Editing a minibinder against an HPr family phosphocarrier protein

The target was an HPr family phosphocarrier protein from Planctomycetia.

Target sequence: MVSGDAYQEDEVPGQVKGGDMARRSETRKVTVAHAPGLHARPCLAIVNTVRRFQSEVTICNGDKVANAAEILEIMSLGVPQGTEVTLHAKGPDALEAIDTLEKLFVDNFGFES

Starting binder sequence: SDEDEEIIDIIISSIEKLIERAAKGRDVEEEFDLILELFDQLIEDADNEKVKEALQELKDVFIDIFRRLKQ

Computed backbone of the complex, before any changes:
């Protein structure tokens, strides 16, 4: 089901025009730096973050795919510390959603320890 | 608190989805195990003893509901 086409990306910083903003698709690789991996609290943070956006977001770990709005799906990915996962966002605010999610991973899900 | 309410809402939503899937005859053993793991991690992570007790009580209620669904 995944398209294998490596086609050029229409990427123009600061200028997004055309009638397909609602169908923007963004992909980003992030690393789970949290010591226990994607445990309950990181998963909660991801779900709460995704729910603020109109875009659909999925998280991929190899062949496993999770809807990022579904906490049990994220937990079932079995992502340990140090694992790189791929984020896919599709929708009218896909870029903002994926940027916010990337920051969440970089900021270690808001944890102070 | 607002964070506690968000956590409870997500737990309840997960339980509701499990119940709905079980009512449709789907195998929900994996979801059951994941919800138990969610409870265990949240209980371990809680600093407040009253919150820990509340989560344990909710977990016990969830287990009882699931056993009744399996009958």
């Amino acid at each position: 089901m995944v398209s294998g086409d490596a086609y050029q990306e229409d990427e123009v910083p600061g200028q997004v025009k055309g009638g397909d903003m609602a169908r923007r698709s963004e992909t980003r690789k992030v690393t789970v730096a949290h010591a226990p991996g994607l445990h309950a609290r990181p998963c909660l943070a991801i779900v709460n973050t995704v729910r603020r956006f109109q875009s659909e977001v999925t998280i991929c770990n190899g062949d496993k795919v999770a809807n990022a709005a579904e906490i049990l799906e994220i937990m079932s990915l079995g992502v340990p510390q140090g694992t790189e996962v791929t984020l896919h966002a599709k929708g009218p605010d896909a870029l903002e959603a994926i940027d916010t999610l990337e920051k969440l991973f970089v900021d270690n899900f808001g944890f102070e320890s | 608190s607002d964070e506690d309410e968000e956590i409870i809402d997500i737990i309840i939503s997960s339980i509701e989805k499990l119940i709905e899937r079980a009512a449709k005859g789907r195998d929900v053993e994996e979801e059951f195990d994941l919800i138990l793991e969610l409870f265990d991690q949240l209980i371990e992570d809680a600093d407040n003893e009253k919150v820990k007790e509340a989560l344990q009580e909710l977990k016990d209620v969830f287990i009882d509901i699931f056993r009744r669904l399996k009958q």

Nothing was measured in the lab, and every structure and outcome here is a computational prediction.

The first mutant was S14V/L38V. On the binder's first helix, S14 touched target L72, while L38 on the second lay against target A40, I71 and M75. The mutant ranked worse than the starting design. V14 still met L72, but V38 lost I71, and several other contacts disappeared. Valine may be too short to fill this hydrophobic patch from position 38.

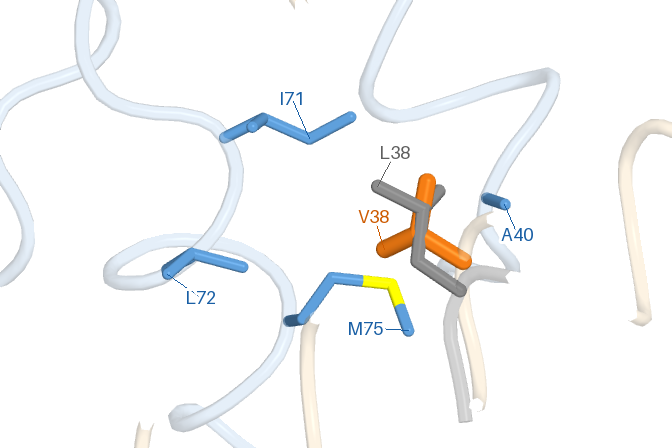
L38V beside target A40, I71, L72 and M75, with the old side chain gray, the new one orange and target residues blue. These views use one predicted model apiece and draw its polar contacts as dashes; the discussion ignores those that don't recur across predictions.

E6K/I10L changed the first helix, where E6 hydrogen-bonded to target N48 and I10 rested on target L44 and I71. Predicted affinity was lower. L10 kept those partners and added target V47, while K6 made no lasting contact. The new positive charge or leucine's different shape could have been responsible.

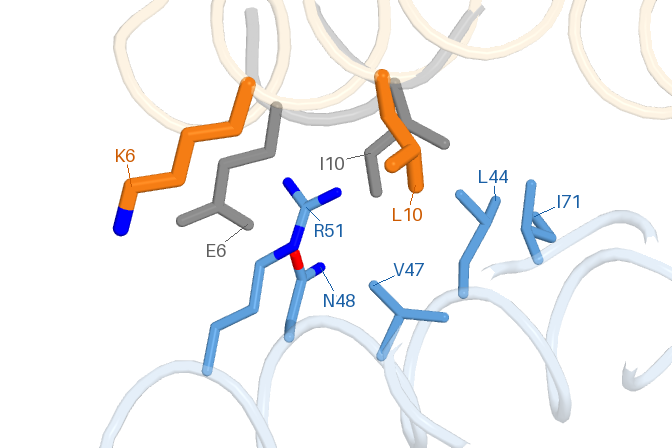
I10L and E6K near target L44, V47, N48, R51 and I71.

In K17E/E31D, the original K17 formed a salt bridge with target E70, and E31 touched target L72. This was a poorer predicted binder. E17 put a negative charge beside E70, probably turning attraction into repulsion, and the shorter D31 only grazed L72.

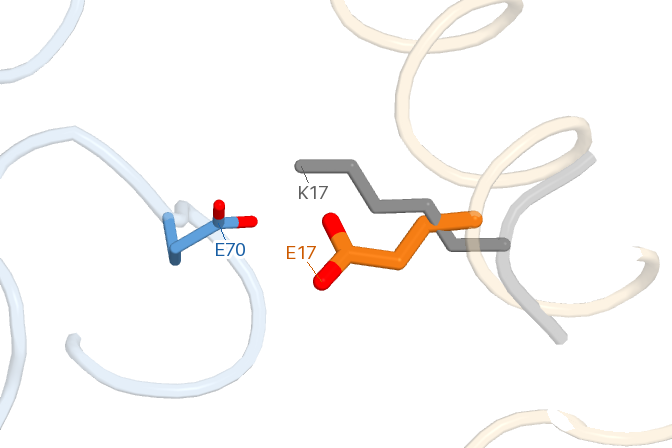
K17E beside target E70.

S14N/E31K replaced residues on separate helices that both contacted target L72. It ranked worse than the starting design. The model could not place the binder reliably, so there were no contacts to explain why.

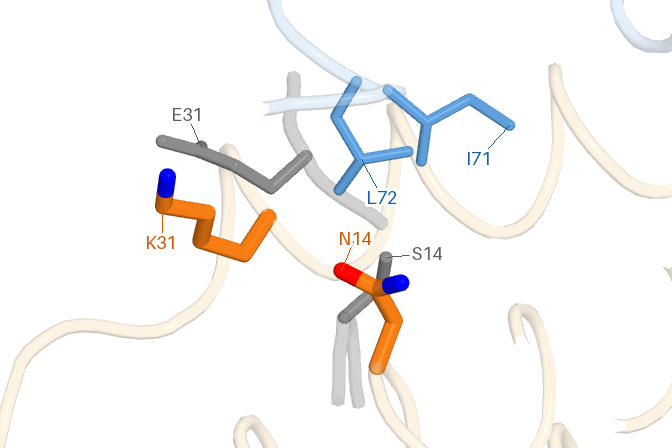
S14N and E31K near target I71 and L72.

I35M/E37Y altered the second helix, where I35 met target L72 and E37 met target M75. The pair was predicted to be harmless, but brought no gain and was not kept. Both new residues retained the old partners, suggesting that these sites accept other side chains with enough nonpolar surface.

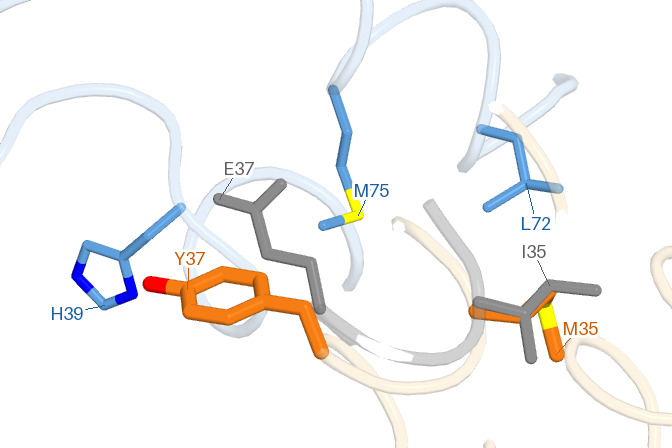
E37Y and I35M near target H39, L72 and M75.

Next came L34R/D45E. L34 lay across target L72, M75 and S76, and D45 made a salt bridge with target R41. The mutant ranked far worse, with no dependable binding arrangement. Arginine's charge may have suited the largely nonpolar patch poorly, though the longer acid at 45 could also have contributed.

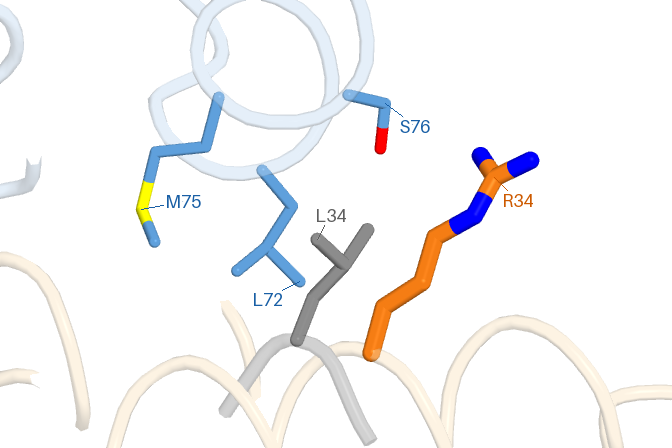
L34R beside target L72, M75 and S76.

E30Q/I35N changed E30, which only brushed target S76, and I35, which sat against target L72. The edits were predicted to weaken binding greatly, and the binder's placement became uncertain. Since methionine had been tolerated at 35, a plausible cause was the loss of hydrophobic contact with the small, polar asparagine.

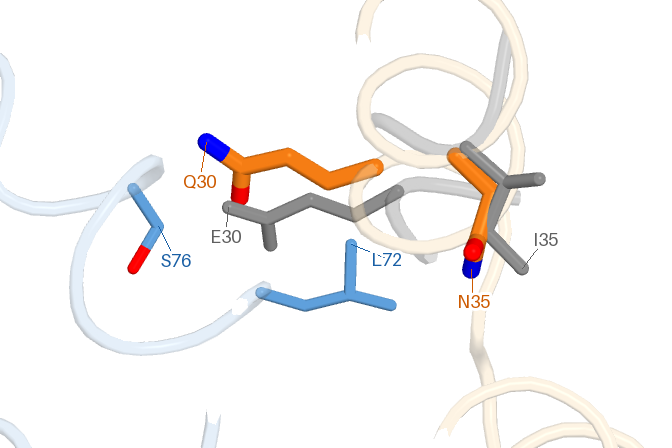
I35N and E30Q near target L72 and S76.

I7R/I10Y/L34I involved both helices. I7 touched target L44, I10 touched target L44 and I71, and L34 covered target L72, M75 and S76. Predicted affinity was much lower, and no reliable complex emerged. A charge at 7, a bulky ring at 10 or altered branching at 34 could each have disrupted packing.

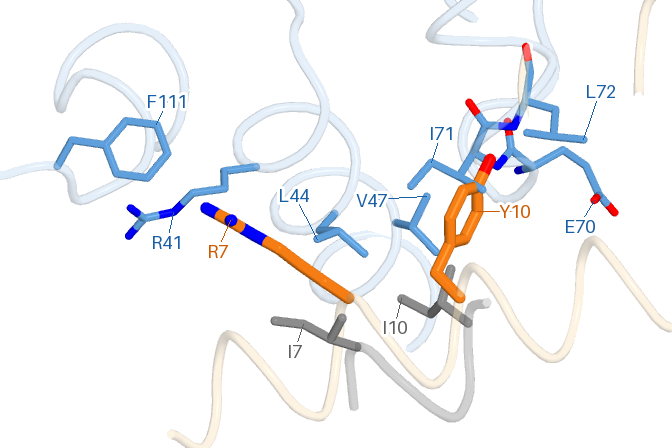
I10Y and I7R, with the mutant overlaid on the earlier design's pose, near target R41, L44, V47, I71 and L72.

I7V/L34Q/Q41T revisited I7, on target L44, and L34, on target L72, M75 and S76. It also replaced Q41, which contacted target H39 and A40 and hydrogen-bonded to the A40 backbone. This mutant ranked worse. V7 retained L44, but Q34 kept only M75, and T41 made just glancing contacts. Reduced hydrophobic cover and the missing hydrogen bond were both plausible costs.

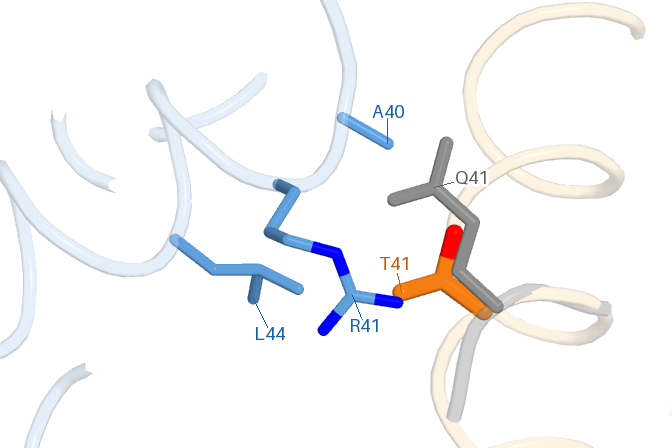
Q41T near target A40, R41 and L44, with the old binder overlaid on the new pose.

E6T/S14N changed E6, the hydrogen-bond partner of target N48, and S14, beside target L72. It was a better predicted binder and replaced the starting sequence as the best design so far. T6 scarcely reached N48 and N14 still touched L72, so the contacts did not explain the gain. The E6 hydrogen bond appeared dispensable, and E31K now looked the likelier problem in S14N/E31K.

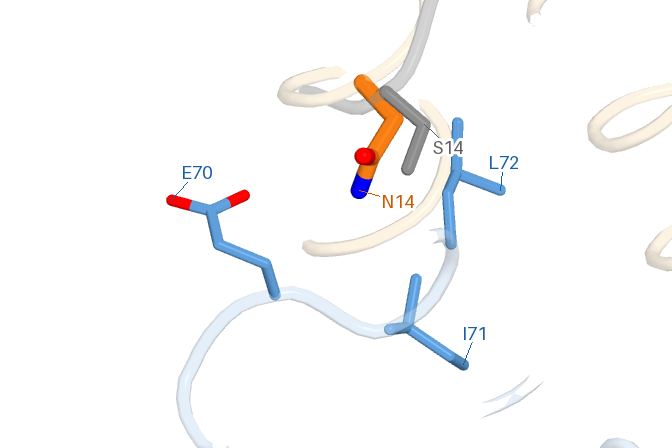
S14N near target E70, I71 and L72.

L34T/D45Q was made on that new background, in which L34 contacted target L72 and D45 lay against target R41. The pair was predicted to be very harmful, leaving the binder without a credible position. Threonine offers less nonpolar surface than leucine, and glutamine removes a negative charge near R41, so either might have mattered.

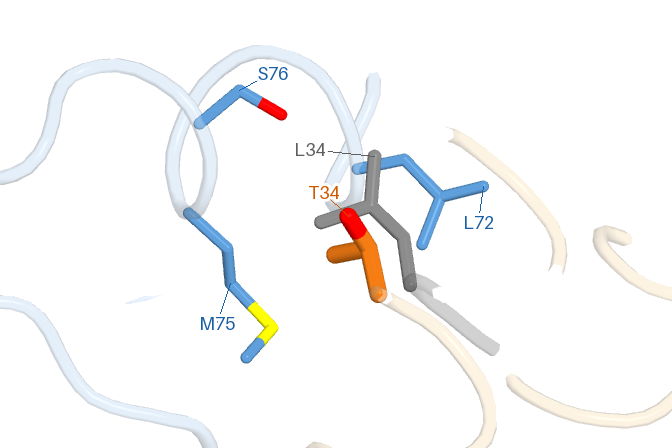
L34T near target L72, M75 and S76.

In S13E/L42F, the original S13 had no stable target contact, and L42 touched target A40. Predicted affinity was higher, and this became the best design so far. E13 formed a salt bridge with target R51, while F42 spread across target A40, R41 and L44. Together these gains apparently outweighed the like charges now close together: binder E13 with target E70, and binder K17 with target R51.

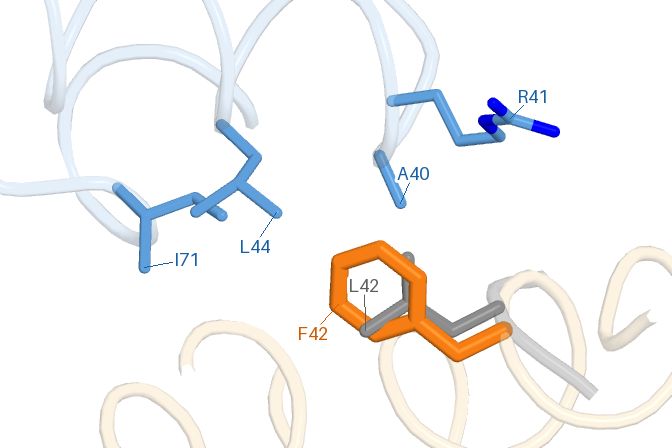
L42F beside target A40, R41, L44 and I71.

I10T/I35L/K52I replaced I10, on target L44 and I71, I35, on target L72, and K52, a third-helix residue with no steady target contact. It ranked about level with the best design so far and was set aside. T10 and L35 preserved the old contacts, and I52 added none. Threonine branches near the backbone as isoleucine does, which may have let it fit at 10.

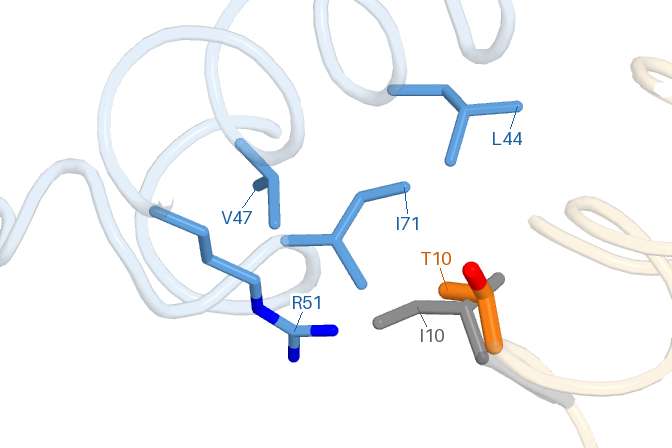
I10T near target L44, V47, R51 and I71.

D2V/E37K/V51L changed E37, which touched target M75, along with D2 and V51, neither of which consistently reached the target. The edits were predicted to strengthen binding, and all were carried forward. K37 still met M75, and V2 and L51 stayed out of contact, leaving the gain unexplained. Reduced negative charge or better packing within the binder might have helped.

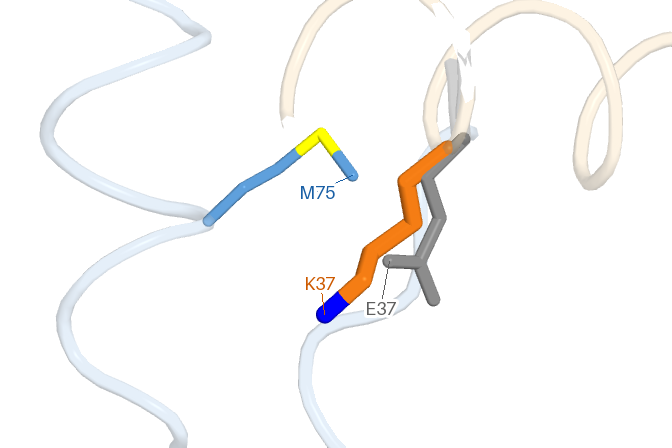
E37K beside target M75.

L34W/Q41H altered L34, now against target L72 and S76, and Q41, now hydrogen-bonded to both target H39 and the target A40 backbone. This was a much poorer predicted binder, with no trustworthy pose. Tryptophan may have been too large, or histidine unable to reproduce glutamine's hydrogen bonds.

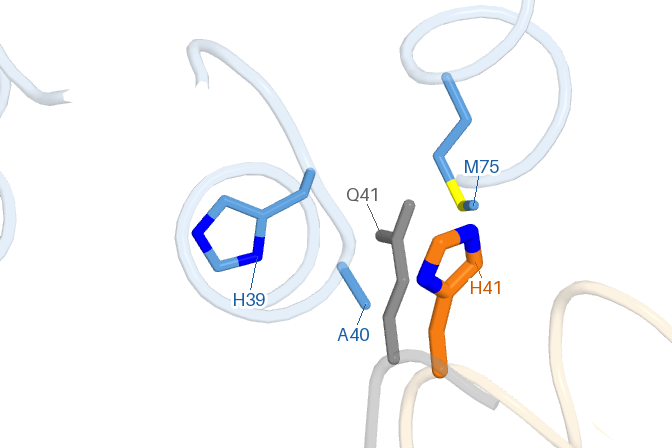
Q41H near target H39, A40 and M75.

T6L/K24Q changed T6, which only skimmed target L44 and N48, and K24, which had no persistent target contact. Predicted affinity was essentially unchanged, and the edits were not retained. L6 remained marginal and Q24 stayed clear of the target, consistent with both lying outside the core of the interface.

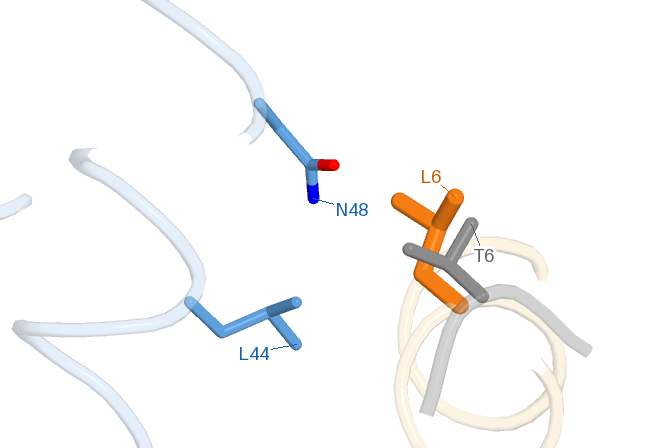
T6L near target L44 and N48.

K17W/Q41M replaced K17, salt-bridged to target E70, and Q41, hydrogen-bonded to target H39 and the A40 backbone. The mutant ranked far worse. W17 had no stable partner, and M41 touched H39 and A40 without hydrogen bonding. Binder residues I10, L34 and K37 also lost contacts. Nonpolar bulk apparently could not stand in for these polar interactions.

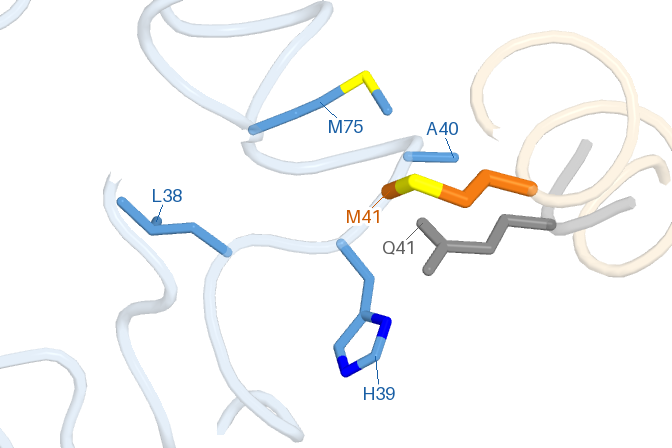
Q41M near target L38, H39, A40 and M75.

The best design overall carried D2V/E6T/S13E/S14N/E37K/L42F/V51L. It ranked far better than the start, and its interface was predicted with confidence.

Final binder sequence: SVEDETIIDIIIENIEKLIERAAKGRDVEEEFDLILKLFDQFIEDADNEKLKEALQELKDVFIDIFRRLKQ

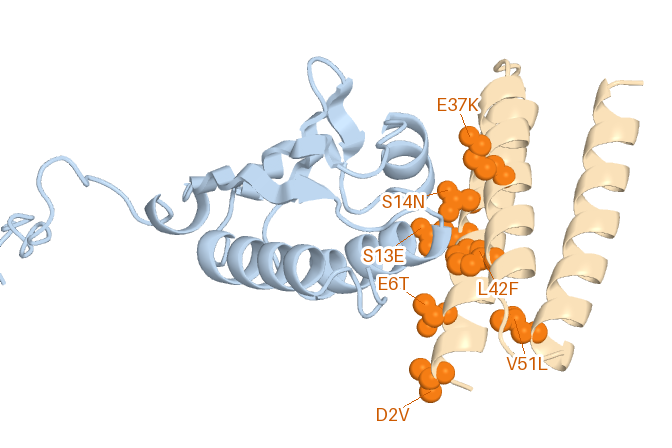
The final complex, with the target pale blue, the binder pale orange and side chains that differ from the start as orange spheres.

Because edits always came in groups, the lessons for single positions remain inferences. The predictions favor a hydrophobic face built from the binder's first two helices: I7 and I10 against target L44, L34 and I35 against target L72, L38 against target A40, I71 and M75, and F42 across target A40, R41 and L44. Threonine was tolerated at 10, as were leucine and methionine at 35. Binder N14 and K37 complete the face at target L72 and M75, respectively.

Around that face, the predictions favor matched polar partners: binder E13 for target R51, K17 for target E70, Q41 for target H39 and the A40 backbone, and D45 near target H39 and R41. They argue for caution in replacing binder L34, Q41 or D45, since every mutant that did so ranked worse. They also suggest avoiding a shorter side chain at 38, a small polar one at 35, and the loss or reversal of the positive charge at 17.